# A nanobody against an aphid PRY1-like protein

How do you grip a surface made largely of amides, histidines and charged side chains? Such groups are comfortable in water, so a binder that covers them must replace the hydrogen bonds it takes away. That was the problem posed by this site on PRY1-like isoform X2, from the Macrosiphini aphids.

The target sequence: MALNDLSQNWANELAKRDVASHRPNNAYGENIYTIKSTEQVTELGIKAVNSWYNEIKYFDFQGSNDDMAASTKAFHFTQVIWKDSSELGVGASKSSKSGKLYVVCNYDPHGNIRSQFKDQVLQPSAGVP

The starting nanobody: EVQLVESGGGTVQPGGSLRLSCEVSGTSSIILAMGWDRQAPGKQRELVATITSRGKIIYADSVKGRFAISRDKDKNTVYLEMNNLKPEDTAVYYCDVELAGRGYYGREFSWGQGTQVTVSS

A model of the two together, with the target as the first chain:
Amino acid sequence: MALNDLSQNWANELAKRDVASHRPNNAYGENIYTIKSTEQVTELGIKAVNSWYNEIKYFDFQGSNDDMAASTKAFHFTQVIWKDSSELGVGASKSSKSGKLYVVCNYDPHGNIRSQFKDQVLQPSAGVP
Amino acid sequence: EVQLVESGGGTVQPGGSLRLSCEVSGTSSIILAMGWDRQAPGKQRELVATITSRGKIIYADSVKGRFAISRDKDKNTVYLEMNNLKPEDTAVYYCDVELAGRGYYGREFSWGQGTQVTVSS
Repeated sequence: MALNDLSQNWANELAKRDVASHRPNNAYGENIYTIKSTEQVTELGIKAVNSWYNEIKYFDFQGSNDDMAASTKAFHFTQVIWKDSSELGVGASKSSKSGKLYVVCNYDPHGNIRSQFKDQVLQPSAGVP
Repeated sequence: EVQLVESGGGTVQPGGSLRLSCEVSGTSSIILAMGWDRQAPGKQRELVATITSRGKIIYADSVKGRFAISRDKDKNTVYLEMNNLKPEDTAVYYCDVELAGRGYYGREFSWGQGTQVTVSS
């Protein structure tokens, strides 16, 4: 699958360089998670998603699109829940230098489009958790 | 340096039509979205329309059914067809573009100098 291959190739590069950095000129949304752990790879996905989703505390659902586009601390969260992002690729790799694990997810279509936050990042309904 | 060249503004009577265009040049970055904002005197800038590289279009409620956004993928050009224009559409219209970032996540936004649209009887 092309998104998985893309994500795995970048995870391998990050592990080789031992630094978290976005893929340059990436047409897809991209979330990167790093952890130094002896845990199983199967548990990394849950930890990554939880870490990204917890950025919800930085996001103001009452803001303008410009306010939302400025809330960069929440961008992993907003990509995770981006309404139109319907395909996901996942890769993971471990650095031989530091032992850090790198998880890379790519989302298609790309989220976090400045003018579309209000339409794409939907607040849970009040009274419906 | 990213450059946006807007054209097509002008003065029309109510009910008239205008077509704005904006060509984006000066970048090798992937264009993620293009769009149009507007700002009337004394008002905040507001979204008019946006189109993503995957063809997702969003319009402001105030222009739905009257305005149509489109792009020419080969020329990195976005268009705004404005029909049934009303006095409240009078504003400076700004083209905008969102580009893929580099390195650590960064948003690369640019917008043009704007083109005036005036609707008056």

Numbering runs sequentially along each chain, rather than by an antibody scheme. Every structure and binding effect here came from prediction, and none from measurement. Each mutant was compared with its parent, the best design up to that point.

## CDR3 and its neighbours

The binder bearing E98W+A100S was predicted to engage the target far less tightly than the parent. In the parent's CDR3, E98 lay against the target's I113 and hydrogen-bonded to the backbone of R114, while A100 rested on the target's N25. The mutant had no reliable docked structure. Tryptophan may have been a poor substitute for the small carboxylate, but this pair could not separate the two edits.

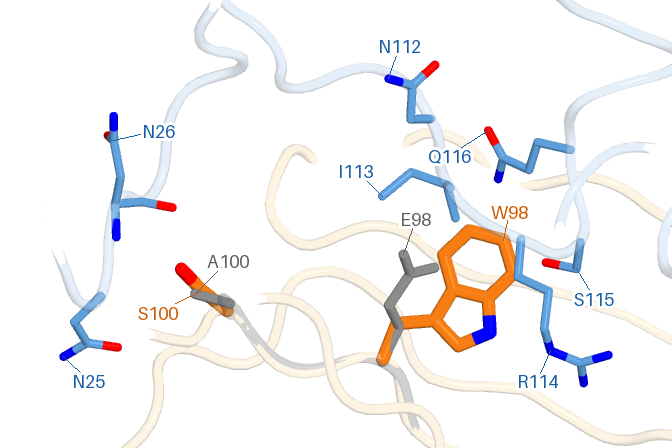
E98W+A100S is laid onto the parent's pose near target N25, I113 and R114, with old side chains gray, new ones orange and target residues blue. The close-ups each come from a single predicted structure, whose polar contacts are dashed; the text follows the consensus of the predictions, so the two can differ.

In the I58V+R107Y variant, the modelled hold on the target was about unchanged. Valine in CDR2 kept isoleucine's contacts with the target's Q116 and D119. R107 in CDR3 had lacked a steady partner, whereas tyrosine reached the target's F75. That aromatic contact brought the pair no net gain, and the starting design stayed.

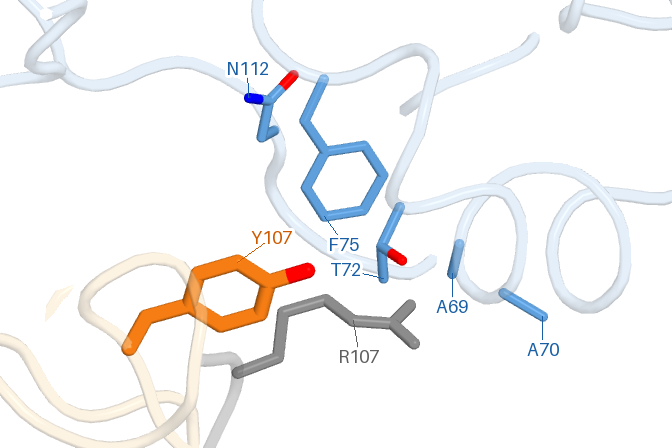
R107Y is shown near target T72, F75 and N112.

Checked in silico, I30L+R107Y looked like a downgrade. I30, in CDR1, had nestled against the target's N25 and A27, its backbone hydrogen-bonding to N25. The mutant could not be placed with confidence. Leucine branches farther from the backbone and may have fitted less well, though R107Y could have contributed.

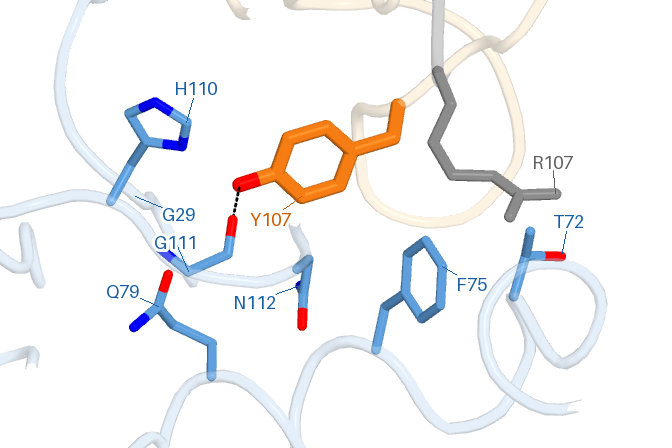
R107Y is shown near target F75, H110 and N112.

## CDR1 and CDR2

The combination S28G+I30T+K56F+Y104F decreased the binder's predicted affinity. It shortened I30 and removed the salt bridge from CDR2's K56 to the target's D84. The binder's S28 had only grazed target N25, as Y104 had grazed target S21 and H22. With no dependable model of the complex, I cannot divide the blame.

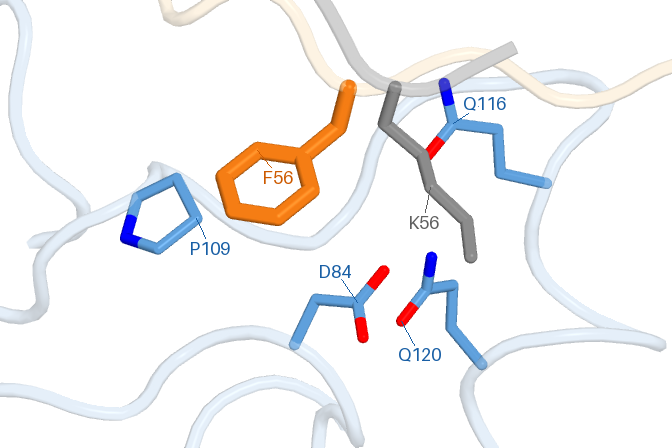
K56F is shown near target D84, P109 and Q116.

Versus the parent, I58V alone bound better in the calculations. Valine, one carbon smaller, still touched the target's Q116 and D119, so the contacts did not explain the gain. The result did suggest that R107Y had cancelled a benefit in the earlier pair. I58V was carried forward.

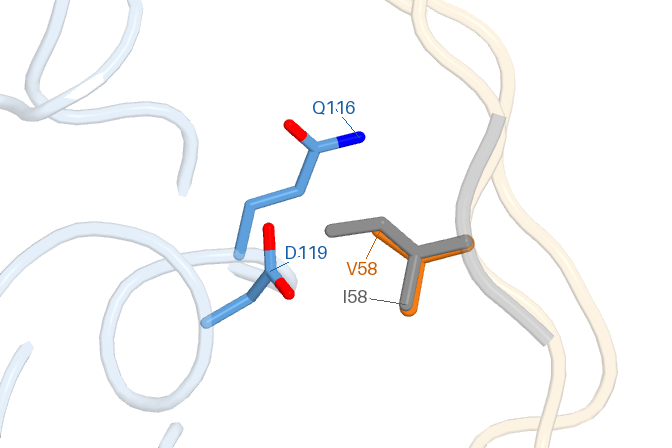
I58V is shown beside target Q116 and D119.

## Around the target's I113, R114 and S115

The E98W mutant was expected to bind far less avidly than its parent. No credible complex emerged, and this time a single edit was responsible. Glutamate could lie along the target's I113 while accepting a hydrogen bond from the R114 backbone. The bulky indole cannot act as that acceptor, and probably crowded the spot as well.

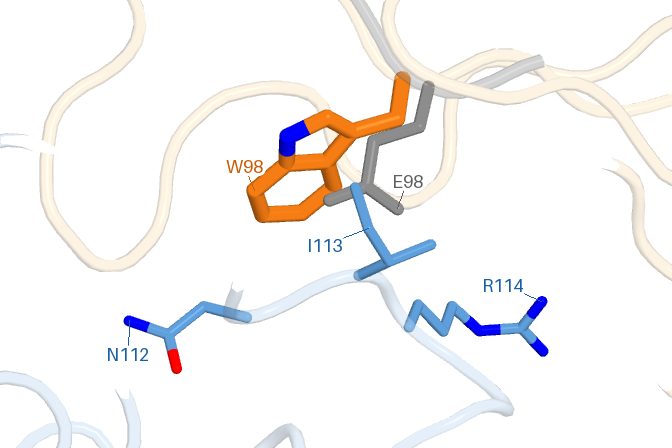
E98W is shown near target N112, I113 and R114.

With S29V+T50M, the binder was predicted to engage the target far less tightly. S29 in CDR1 had merely brushed target N25, but T50 in CDR2 had sat against target S115 and hydrogen-bonded to Q116. The mutant's position was uncertain. Exchanging a compact hydroxyl side chain for a long nonpolar one was a plausible cause, though neither edit was tried alone.

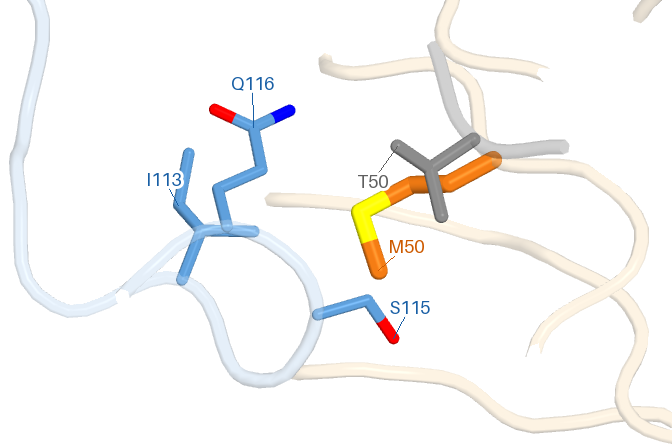
T50M is shown near target I113, S115 and Q116.

## The CDR2 edge and the loop contacts

In the K56I variant, the computed hold was essentially unchanged. In this parent, K56 formed salt bridges with the target's D84 and D119, but also sat near the like-charged K83. Isoleucine instead leaned on target D84 and P109 and hydrogen-bonded to Q116 through its backbone. Apparently those contacts, and perhaps relief from repulsion, made up for the lost charge pairs. The parent was retained.

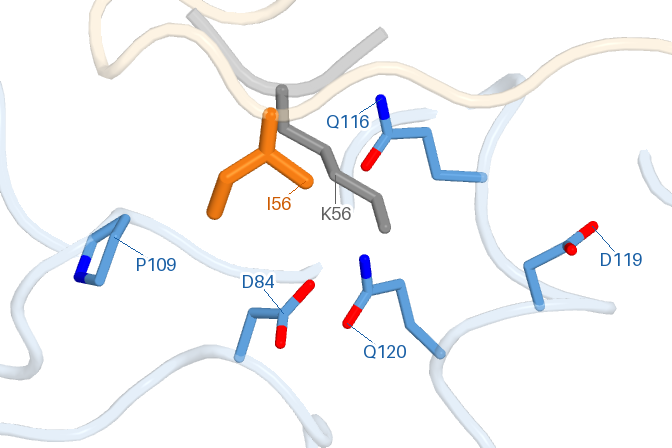
K56I is shown near target D84, P109, Q116 and D119.

S29N+R107M looked like a large upgrade in silico. Asparagine turned a glancing contact with the target's N25 into a snug one. R107, which in this parent hydrogen-bonded to the backbone of target N112, became a methionine lying across H110, N112 and I113. Elsewhere, the binder's E98 settled against target R114, and Y104 against T72, with a hydrogen bond to its backbone. A flexible, uncharged side chain may have suited this patch, but the credit belonged to the pair, and both edits were kept.

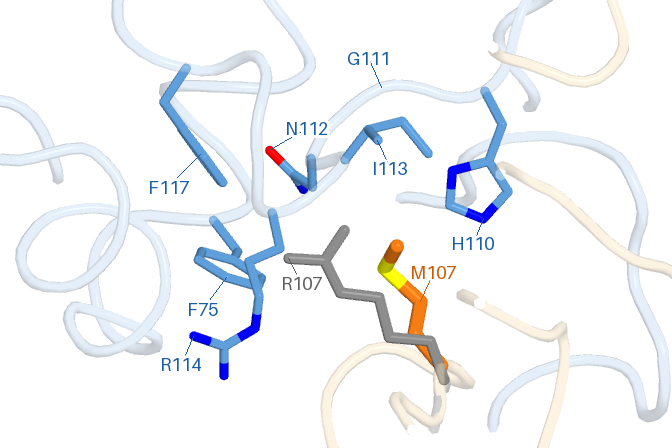
R107M is shown near target H110, N112 and I113.

## The CDR3 aromatics

The I30Q+T50H+Y104L+F109Q change sharply lowered the predicted affinity. Q30 kept its backbone hydrogen bond to target N25 but lost the close fit against N25 and A27. L104 left target T72 and F75, bonding to H22 through its backbone, and Q109 scarcely reached the R114 that phenylalanine had covered. H50 hydrogen-bonded to target S115, yet the binder's K56 and V58 lost their contacts with Q116. The new polar bonds seemingly could not repay so much lost surface.

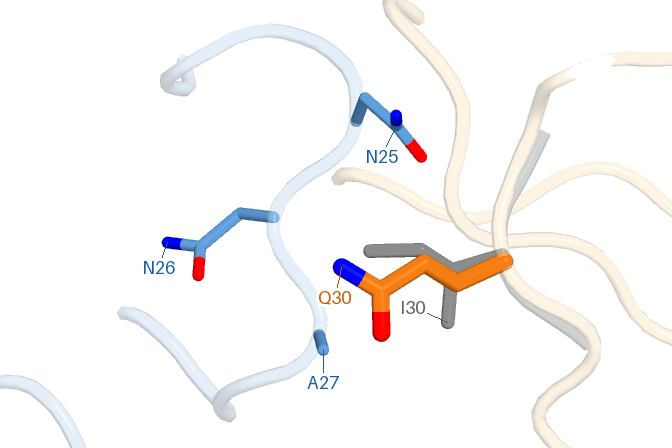
I30Q is shown beside target N25, N26 and A27.

Against the parent, A100S+Y105P bound far worse in the model. The binder's Y105 had been tucked among the target's H22, E30, F75, Q79, H110 and N112, hydrogen-bonding to N31 and the E30 backbone. Proline touched only F75. S100 gained a hydrogen bond to target N25, while the binder's N29 and L32 slipped off N25 and A27. Losing tyrosine's ring and hydroxyl was the likeliest cause, and proline may also have bent the loop.

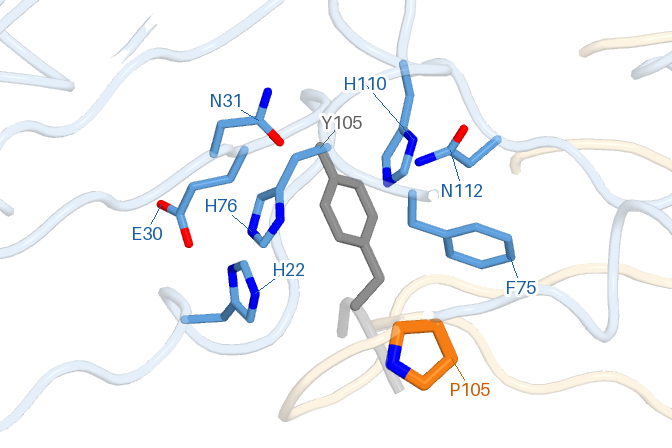
Y105P is shown near target H22, E30, N31, F75 and H110.

## Facing the target's N26 and Q116

The L32Y+T52D+K56L+R102S mutant was expected to bind more avidly than the parent. In CDR1, L32 had touched target A27 and H110, whereas tyrosine covered H110 and I113 and hydrogen-bonded to the N26 backbone. In CDR2, D52 turned a faint contact with target Q116 into a hydrogen bond. L56 rested on Q116, giving up lysine's salt bridge to D119 and its closeness to K83. Position 102 had no steady partner either way.

The binder's R54 also lost its salt bridge to target D108, and V58 left Q116 and D119. The new hydrogen bonds and coverage may have outweighed these losses, and all four edits entered the parent.

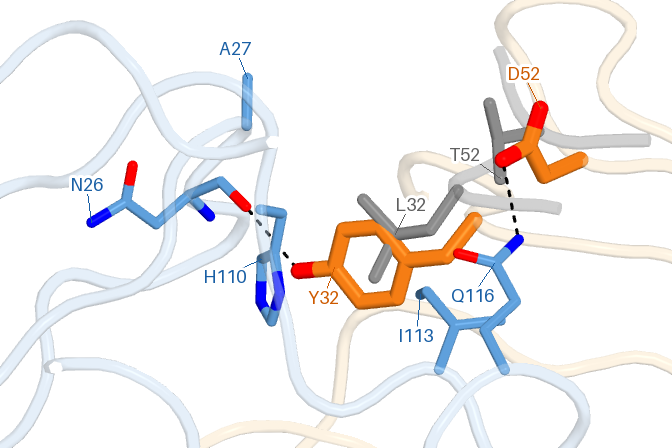
L32Y and T52D are shown near target N26, H110, I113 and Q116.

The binder carrying I30P+Y32H+D96I+G106Y engaged the target far less tightly, by prediction. Proline, which has no backbone NH, still touched target N25 and A27 but lost the hydrogen bond to N25. H32 kept the bond to target N26 but fell short of I113, and I96 gave up the salt bridge to R114. Y106 added contacts with target H22, F75 and N112, evidently too little to rescue the combination.

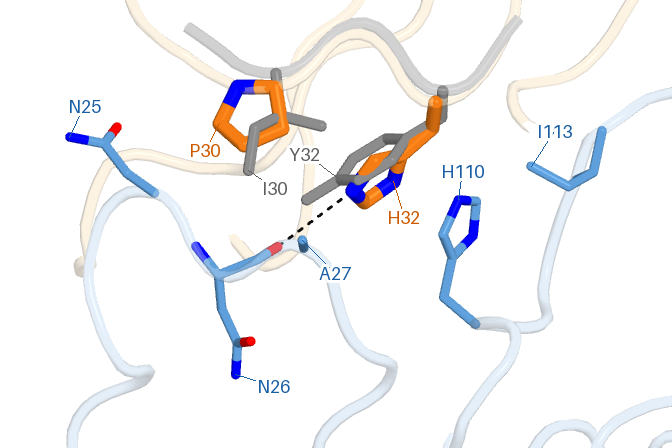
Y32H and I30P are shown near target N25, N26, A27 and I113.

In the Y32Q+R54S+L56N+Y104T variant, the predicted hold was far weaker. The edits replaced both the tyrosine on target H110 and I113 and the one on T72 and F75. They also removed the arginine paired with target D84 and the leucine on Q116. No trustworthy docking resulted. These polar replacements probably offered too little complementary surface, though I cannot single one out.

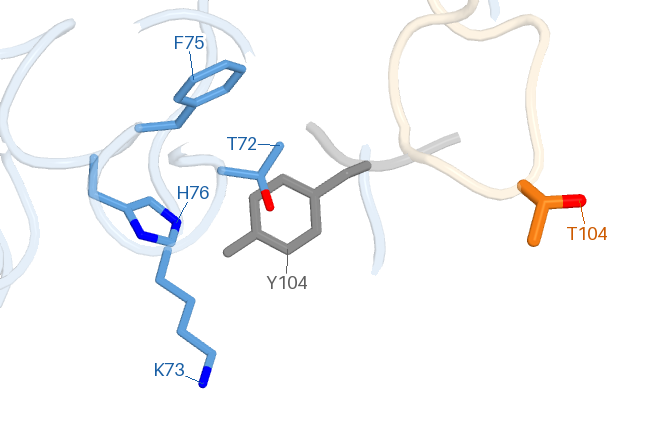
Y104T is laid onto the parent's pose near target T72, K73, F75 and H76.

## Along the target's S115, Q116 and D119

T50Y+L56W came out of the calculations as a downgrade. Y50 still touched the target's S115 but lost threonine's hydrogen bond to it. W56 spread over target Q116 and D119, while the binder's E98 lost contact with I113. The two large rings may have disturbed the fit along this loop.

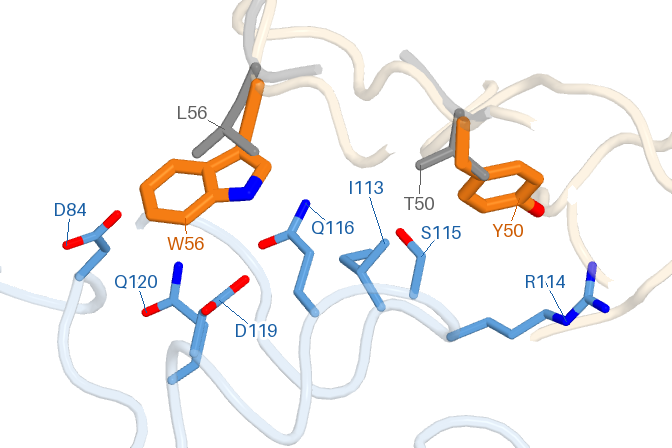
T50Y and L56W are shown near target S115, Q116 and D119.

The L56Y+D96W change left the predicted affinity about where it was. Y56 stayed on the target's Q116 and added a hydrogen bond to D119. W96 hardly met target R114, losing aspartate's salt bridge. The binder's T50 also left target S115, E98 left I113, and D37 came near the like-charged D66. The contacts did not readily explain why so many losses were tolerated, and the parent stayed.

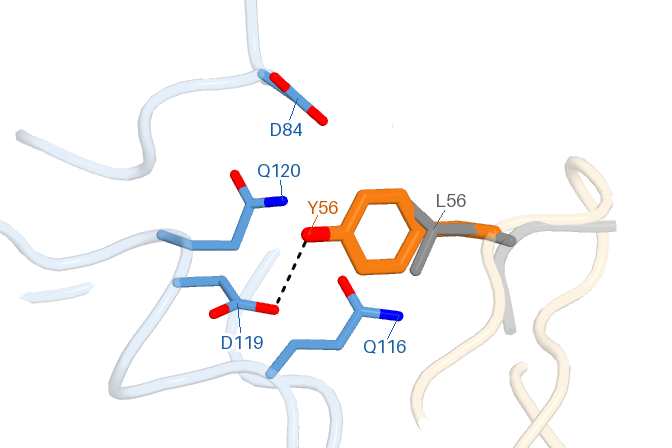
L56Y is shown near target Q116 and D119.

## What this target wants

The best design carried S29N+L32Y+T52D+K56L+I58V+R102S+R107M. It was predicted to bind far better than the start, with a confidently modelled interface.

Its sequence: EVQLVESGGGTVQPGGSLRLSCEVSGTSNIIYAMGWDRQAPGKQRELVATIDSRGLIVYADSVKGRFAISRDKDKNTVYLEMNNLKPEDTAVYYCDVELAGSGYYGMEFSWGQGTQVTVSS

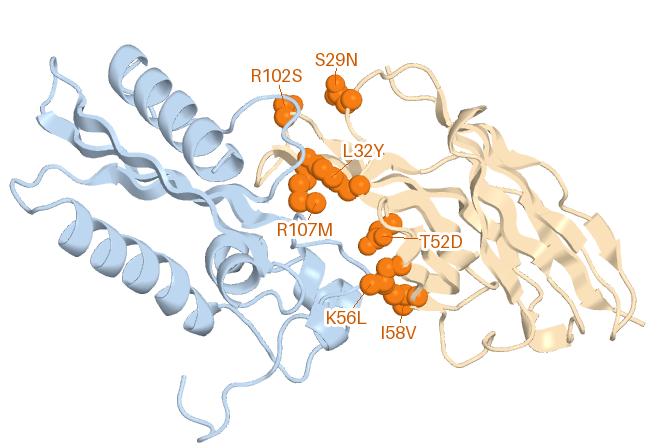
The final complex has the target in pale blue, the binder in pale orange and the side chains that differ from the start as orange spheres.

The predictions favored side chains that cover this polar surface while satisfying its hydrogen bonds. In the binder's CDR3, that meant glutamate at 98 against the target's I113 and R114, tyrosine at 105 in the pocket by E30 and N31, and tyrosine at 104 on T72 and F75. Methionine at 107 lay on target H110 and N112, while F109 and the acidic D37 and D96 met R114.

In CDR1, the models favored asparagine at 29 and isoleucine at 30 against target N25, with tyrosine at 32 reaching the N26 backbone. In CDR2, they favored a small threonine at 50 by target S115, aspartate at 52 for Q116, and valine at 58. Position 56 did not need a positive charge, and the salt bridge from 96 was dispensable in one combination.

The clearest thing to avoid was tryptophan at 98. Replacing I30, enlarging T50 or removing the interface tyrosines also accompanied weaker predicted binding, although always alongside other edits.